# A nanobody against the strands of a SecA fragment

The target was a sequence from Bacillales annotated as the preprotein translocase subunit SecA, possibly a single domain of it. The site was a patch of β-strands and neighbouring loops, with an aliphatic centre and several acidic residues around it.

Target sequence: MVAVHFFENRKLLLSQLRENIPSTGDDLKIKGRKGTVVLVNDIDEKNVHVEVALEKVVKKNLALDNAKKKRR

Starting nanobody, 123 residues: QLQLVETGGGLVKPGGSLRLSCVVSGFTVSNNIMAWVRQAPGKELEWVSTIFAKYDVDYYEDSVRGRFTISTDNAKNTLYLQMSSLKPEDTAVYYCARVPGGRVGNYSGYDPWGQGTQVTVSS

The two are predicted to dock like this:
């Protein structure tokens, strides 16, 4: 069992005791919000920090913003 | 045929700056989790920075935070690492890689990798 601490933009969302540690690229859902694991960092033998990117209601607007406004 | 090619390394004095480039073909940089990883002579691989441009997120190893900036240019399908305030301990071969899985300290899930570019910081 490992304590997995989930962060969004370095802010702690929740912690869970889990048998399996998430991998980068895993899809997940936290309190109704869909997201993706972006970074998995082992802190010690029993603690893992996981950074997630959670989708907003405006997912399609985010894609347009990335493609058109940030062309560099 | 997935390919990543790093350029931009070189010799620089402490306090100097360099911009590394990683030109990618075979997949879209902005739709993938991408990372920079470095290896100093005689040492293990060390994670430097990760970006997922689709979600506009980036992360840095503590010793480079505030000095290094990871970014992408989607039109050129290119990943960058802007390095500033360089120190001798930043001397390493720098690799870019796609991260379909894995975690910091376990790089077996990183695929593909670039060939690396040497950065040397010496007075």

Numbering is sequential along each chain, not by an antibody scheme. At the start, the nanobody's CDR2 lay across target T36, V38, L39, E51 and A53 to E55, while CDR3 reached target T24 and the strand from L39 to D42. Each step mutated the baseline, meaning the best design so far. All structures and effects described here came from computation, and none was measured in an experiment.

## CDR2 and CDR3 along the target strands

The first step combined K54->R in CDR2 with V99->T in CDR3. K54 had no steady target contact, and V99 rested against target T24. The pair was predicted to be beneficial and became the baseline. Neither new residue held a steady contact, but binder F52 and V57 left target V38, F52 reached target A53, and binder D56 and V57 engaged target N9. The gain may have come from this resettling of CDR2.

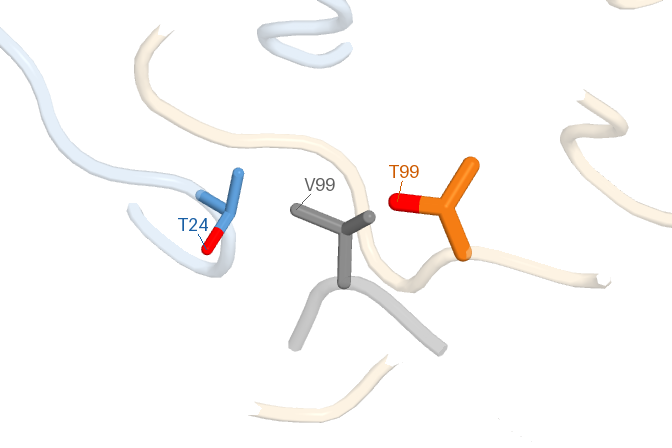
V99->T beside target T24, with the old side chain in gray, the new one in orange and the target in blue. Here and below, any dashes link polar atoms that lie close in one sampled model; only those that persist from model to model count as bonds in the text.

Next came Y55->G and Y107->H. Y55 lay over target A53, L54 and E55, its backbone hydrogen-bonded to target K56, whereas Y107 had no regular partner. The prediction was strongly deleterious, leaving no reliable binding pose. Removing the ring at 55 was the likelier cause, since glycine leaves that surface uncovered and loosens the loop.

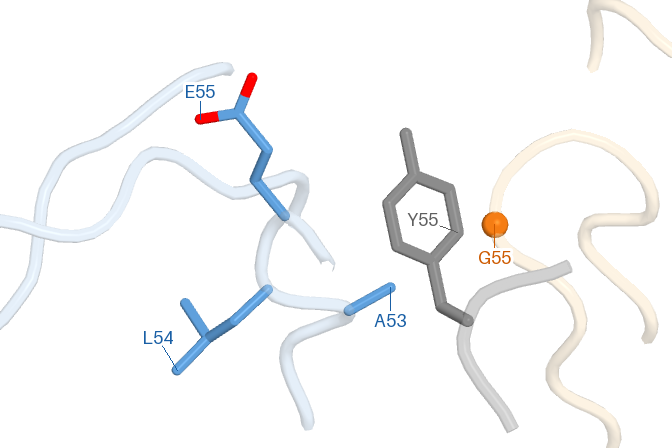
Y55->G against target A53, L54 and E55.

I33->L, Y55->I, D56->V and G102->L were then made together. Besides the Y55 patch, these involved I33 on target V38, the D56 backbone bond to target N9, and the G102 backbone bonds to target V38 and V40. This set was predicted to be highly deleterious. The nanobody could not be placed with confidence, perhaps because isoleucine lacks a flat ring or because leucine crowded a close approach of two backbones.

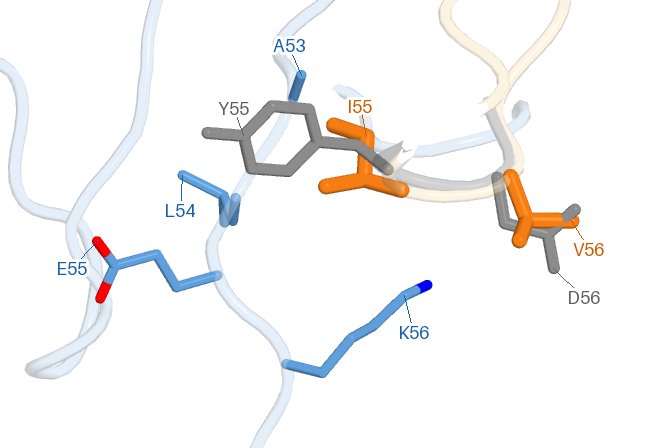
Y55->I and D56->V, laid onto the baseline pose, near target A53 to K56.

The following step joined D56->L, Y59->P, G102->Y and R103->H. D56 and G102 made the backbone bonds just described. Y59 touched target V38, L39 and E51 and hydrogen-bonded to the backbone of target V52, while R103 lay on target V40 and formed a salt bridge with target D42. The predicted effect was severely deleterious, and no credible complex emerged. Any of the four could have contributed, though proline at 59 removed both a ring and a backbone NH.

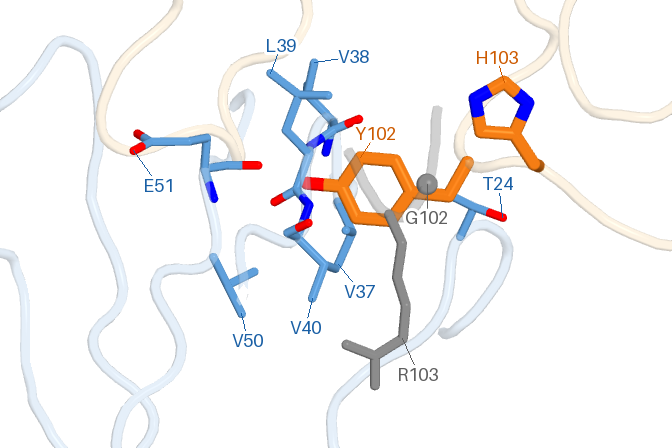
G102->Y and R103->H, superposed on the baseline pose, with target T24 and V37 to V40.

P100->G and V104->A both trimmed CDR3. P100 only grazed target T24, while V104 paired its backbone with target V40 and leaned on target N41. Together they were predicted to be deleterious. The local contacts survived, but CDR2 shifted: Y59 gained target R10 and a hydrogen bond to target E51, while F52 lost target A53, and D56 and V57 lost target N9. A looser, less bulky CDR3 may have changed how the nanobody sat.

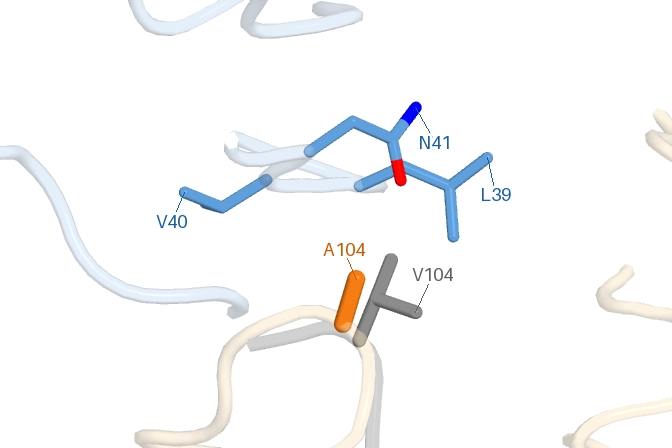
V104->A alongside target L39, V40 and N41.

D56->T and G101->N altered the residue bonded to target N9 and a glycine that brushed target T24 and V38. The prediction was strongly deleterious. With no dependable pose, there were no contacts to explain it, although either mutation could have disturbed a turn.

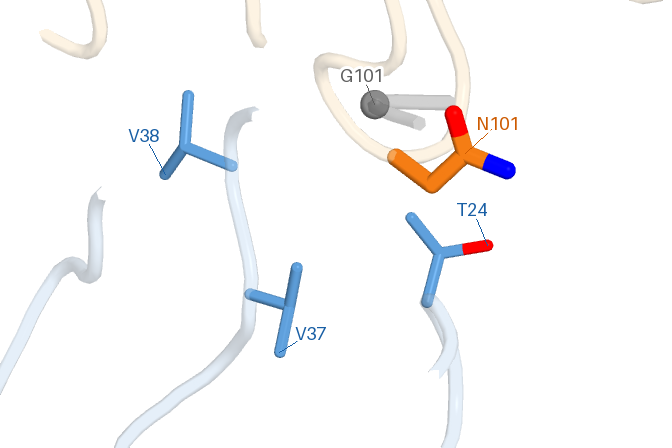
G101->N, placed on the baseline pose, near target T24, V37 and V38.

## The CDR2 tyrosines and their neighbours

T50->M was paired with Y59->K. T50 sat just within reach of target V38 and L39, which Y59 also covered. The pair was predicted to be very deleterious, and the binding mode became uncertain. Lysine might seem a good partner for target E51, but it probably covers aliphatic side chains less well than a ring, and methionine may have crowded the same spot.

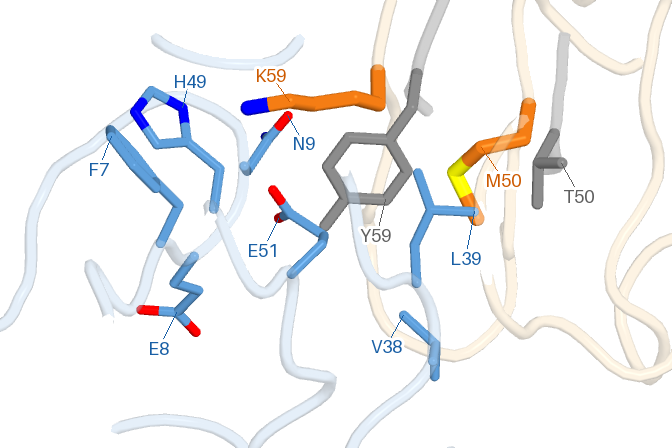
Y59->K and T50->M among target N9, V38, L39 and E51.

Y55->L and V57->N replaced the ring over target A53 to E55 and a valine touching target N9 and A53. A strongly deleterious effect was predicted, without a trustworthy pose. Both mutations plausibly eroded the nonpolar cover over target A53.

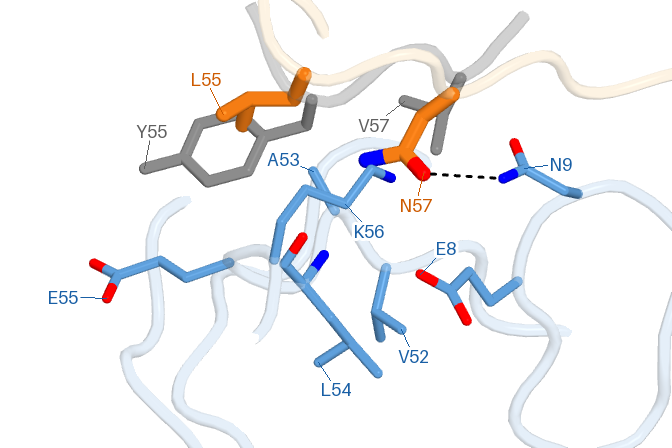
V57->N and Y55->L near target N9 and V52 to K56.

Y59->W enlarged the ring on target V38, L39 and E51, and P100->D put a charge where proline had skimmed target T24. This step was predicted to be highly deleterious and gave no well-defined complex. The indole may have been too large, or the aspartate unwelcome near an acidic surface.

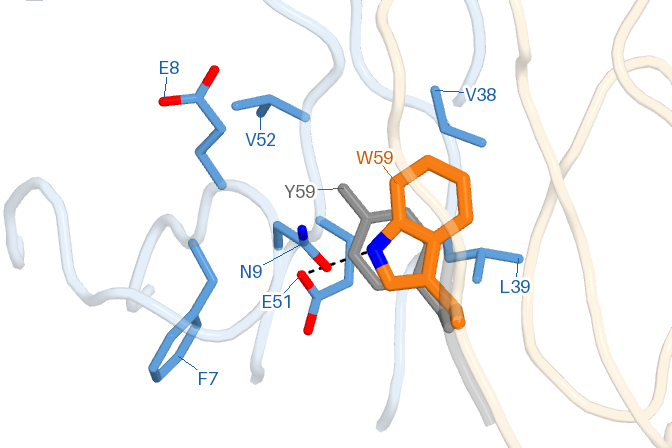
Y59->W facing target V38, L39, E51 and V52.

D58->S and Y59->F followed. The D58 backbone bonded to target N9, and Y59 supplied both packing and the hydrogen bond to target V52. The outcome was predicted to be deleterious. S58 kept its backbone bond, F59 kept the packing, and binder T50 gained target L39, but the bond to V52 disappeared. That suggested a role for the tyrosine hydroxyl, although D58->S could share the blame.

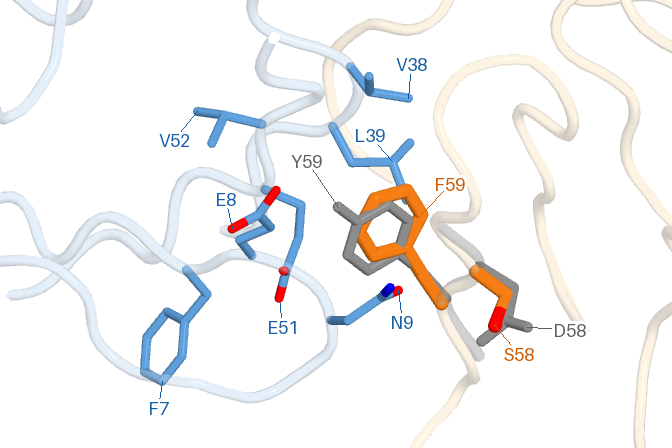
Y59->F and D58->S with target N9, V38, L39, E51 and V52.

## CDR3 and CDR2 around the T24 loop and L39 strand of the target

The next step made D56->G, P100->G, G101->R and V104->T. D56 bonded to target N9, P100 and G101 made only glancing contacts around target T24, and V104 engaged target V40 and N41. The combination was predicted to be beneficial, and all four were carried forward.

R101 lay against target S23 and formed a salt bridge with target D26, while the backbones of G100 and G102 bonded to target T24. T104 touched target L39, kept the backbone pairing with target V40 and added a side-chain hydrogen bond to that backbone. In CDR2, T50 gained target L39 and Y59 bonded to target E51, but contacts with target N9 were lost and F52 left target A53. The new polar network in CDR3 probably outweighed those losses. P100->G had also appeared in a deleterious pair, so its own contribution remained unclear.

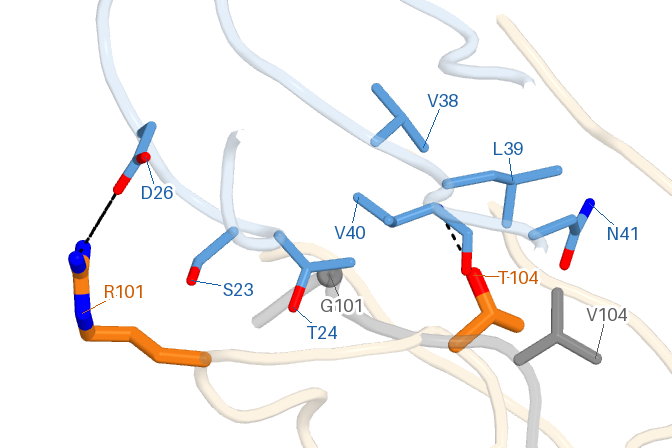
V104->T and G101->R with target S23, T24, D26 and V38 to N41.

T50->N and Y59->P changed two residues resting on target L39, with Y59 also contacting target V38 and E51. They were predicted to be severely deleterious, and no convincing pose remained. A polar amide and a proline probably stripped cover from the hydrophobic centre, and proline may have distorted the binder's strand.

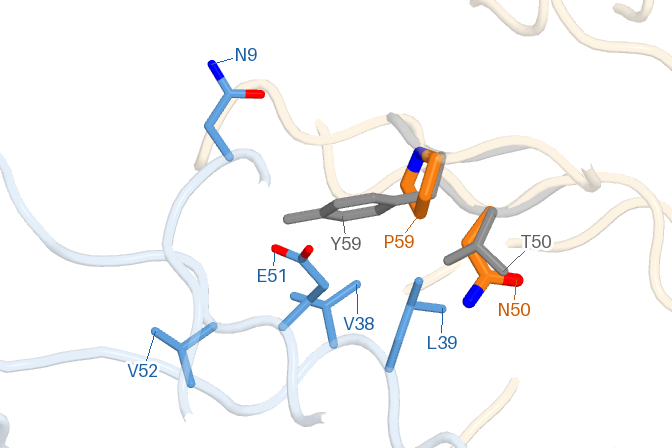
Y59->P and T50->N, overlaid on the baseline pose, near target V38, L39 and E51.

Y55->F came with R103->H. Y55 covered target A53 to E55, and R103 lay along target I21, V40 and D42, forming a salt bridge with the last. The prediction was strongly deleterious, though a pose persisted. F55 retained the packing, and H103 still touched target I21 and V40 but no longer D42. Binder Y59 also lost its hydrogen bond to target E51. The missing salt bridge was the most plausible cause, since histidine is shorter and mostly uncharged, but a cost from Y55->F could not be excluded.

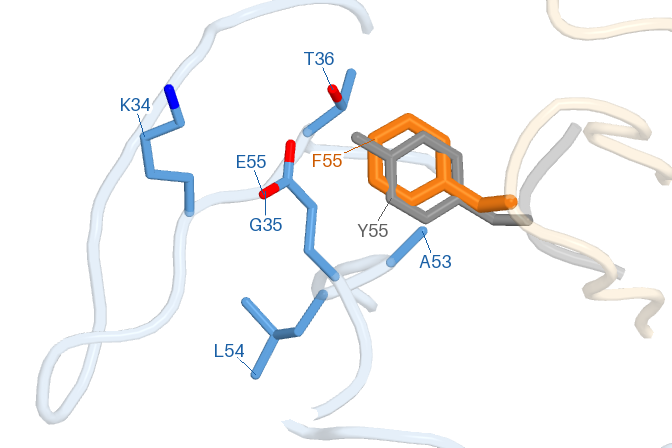
Y55->F between target K34 to T36 and A53 to E55.

R54->K, G100->P, R101->G and T104->V restored four starting residues. R54 had no steady partner, G100 bonded to target T24, R101 engaged target S23 and D26, and T104 held target L39 and V40. This reversal was predicted to be highly deleterious, with no reliable placement. The variant differed from the start only by T99 and G56, so the original CDR3 residues may have depended on their earlier surroundings, perhaps on D56.

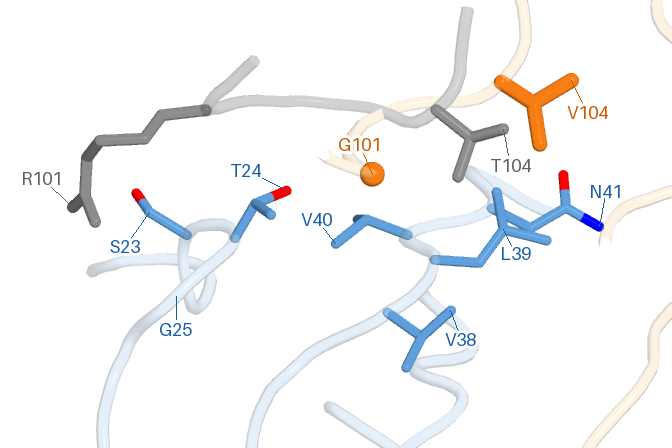
T104->V and R101->G beside target S23 to G25 and V38 to N41.

F52->Y added a hydroxyl to the ring on target T36 and V38, while G56->D restored aspartate at a position then lacking steady contact. A strongly deleterious result was predicted, and the pose was unresolved. Since earlier baselines had accommodated D56, a poorly fitting hydroxyl was the more likely problem.

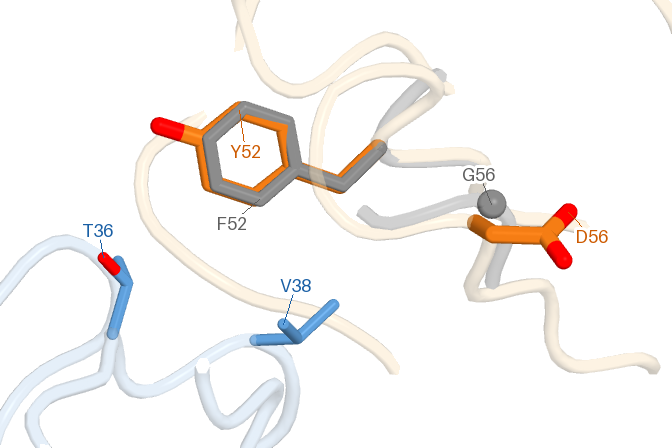
F52->Y and G56->D, set onto the baseline pose, with target T36 and V38.

N106->Q and G109->T changed two CDR3 residues that had no lasting contact with the target. They were predicted to be beneficial and were kept. Q106 still had no steady partner and T109 only brushed target T24, so direct contacts did little to explain the gain. An effect on loop shape was possible.

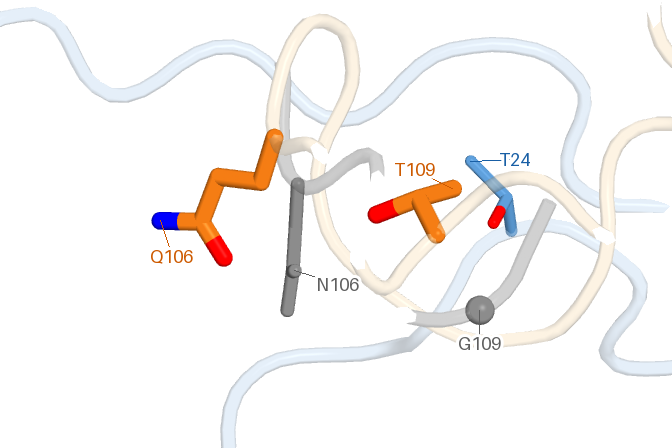
G109->T and N106->Q, with target T24.

## The whole interface

That step gave the best design overall, predicted to be much better than the start. It carried K54->R, D56->G, V99->T, P100->G, G101->R, V104->T, N106->Q and G109->T.

Final nanobody: QLQLVETGGGLVKPGGSLRLSCVVSGFTVSNNIMAWVRQAPGKELEWVSTIFARYGVDYYEDSVRGRFTISTDNAKNTLYLQMSSLKPEDTAVYYCARTGRGRTGQYSTYDPWGQGTQVTVSS

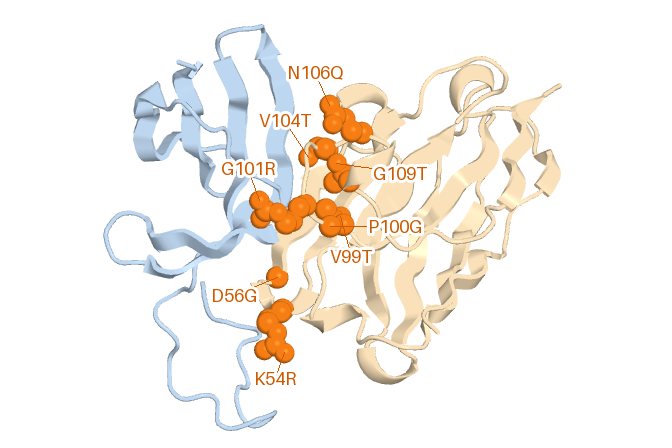
The final complex, with the target in pale blue, the nanobody in pale orange and the side chains that differ from the start as orange spheres.

The predictions favoured a binder that covered the aliphatic centre and made polar contacts around it, although no mutation was tested alone. The cover came from binder I33 on target V38, W47 and T50 on target L39, F52 on target T36, and V57 on target A53. Two tyrosines completed it, Y55 over target A53 to E55 and Y59 over target V38, L39 and E51.

In CDR3, the predictions favoured long, positive side chains at 101 and 103 to reach target D26 and D42, glycines at 100 and 102 to bring the backbone up to target T24, and threonine at 104 to bond twice with target V40. They argued against replacing F52, Y55, Y59 or R103, even conservatively, and against bulk at 102, since every step containing such a mutation was predicted to be deleterious.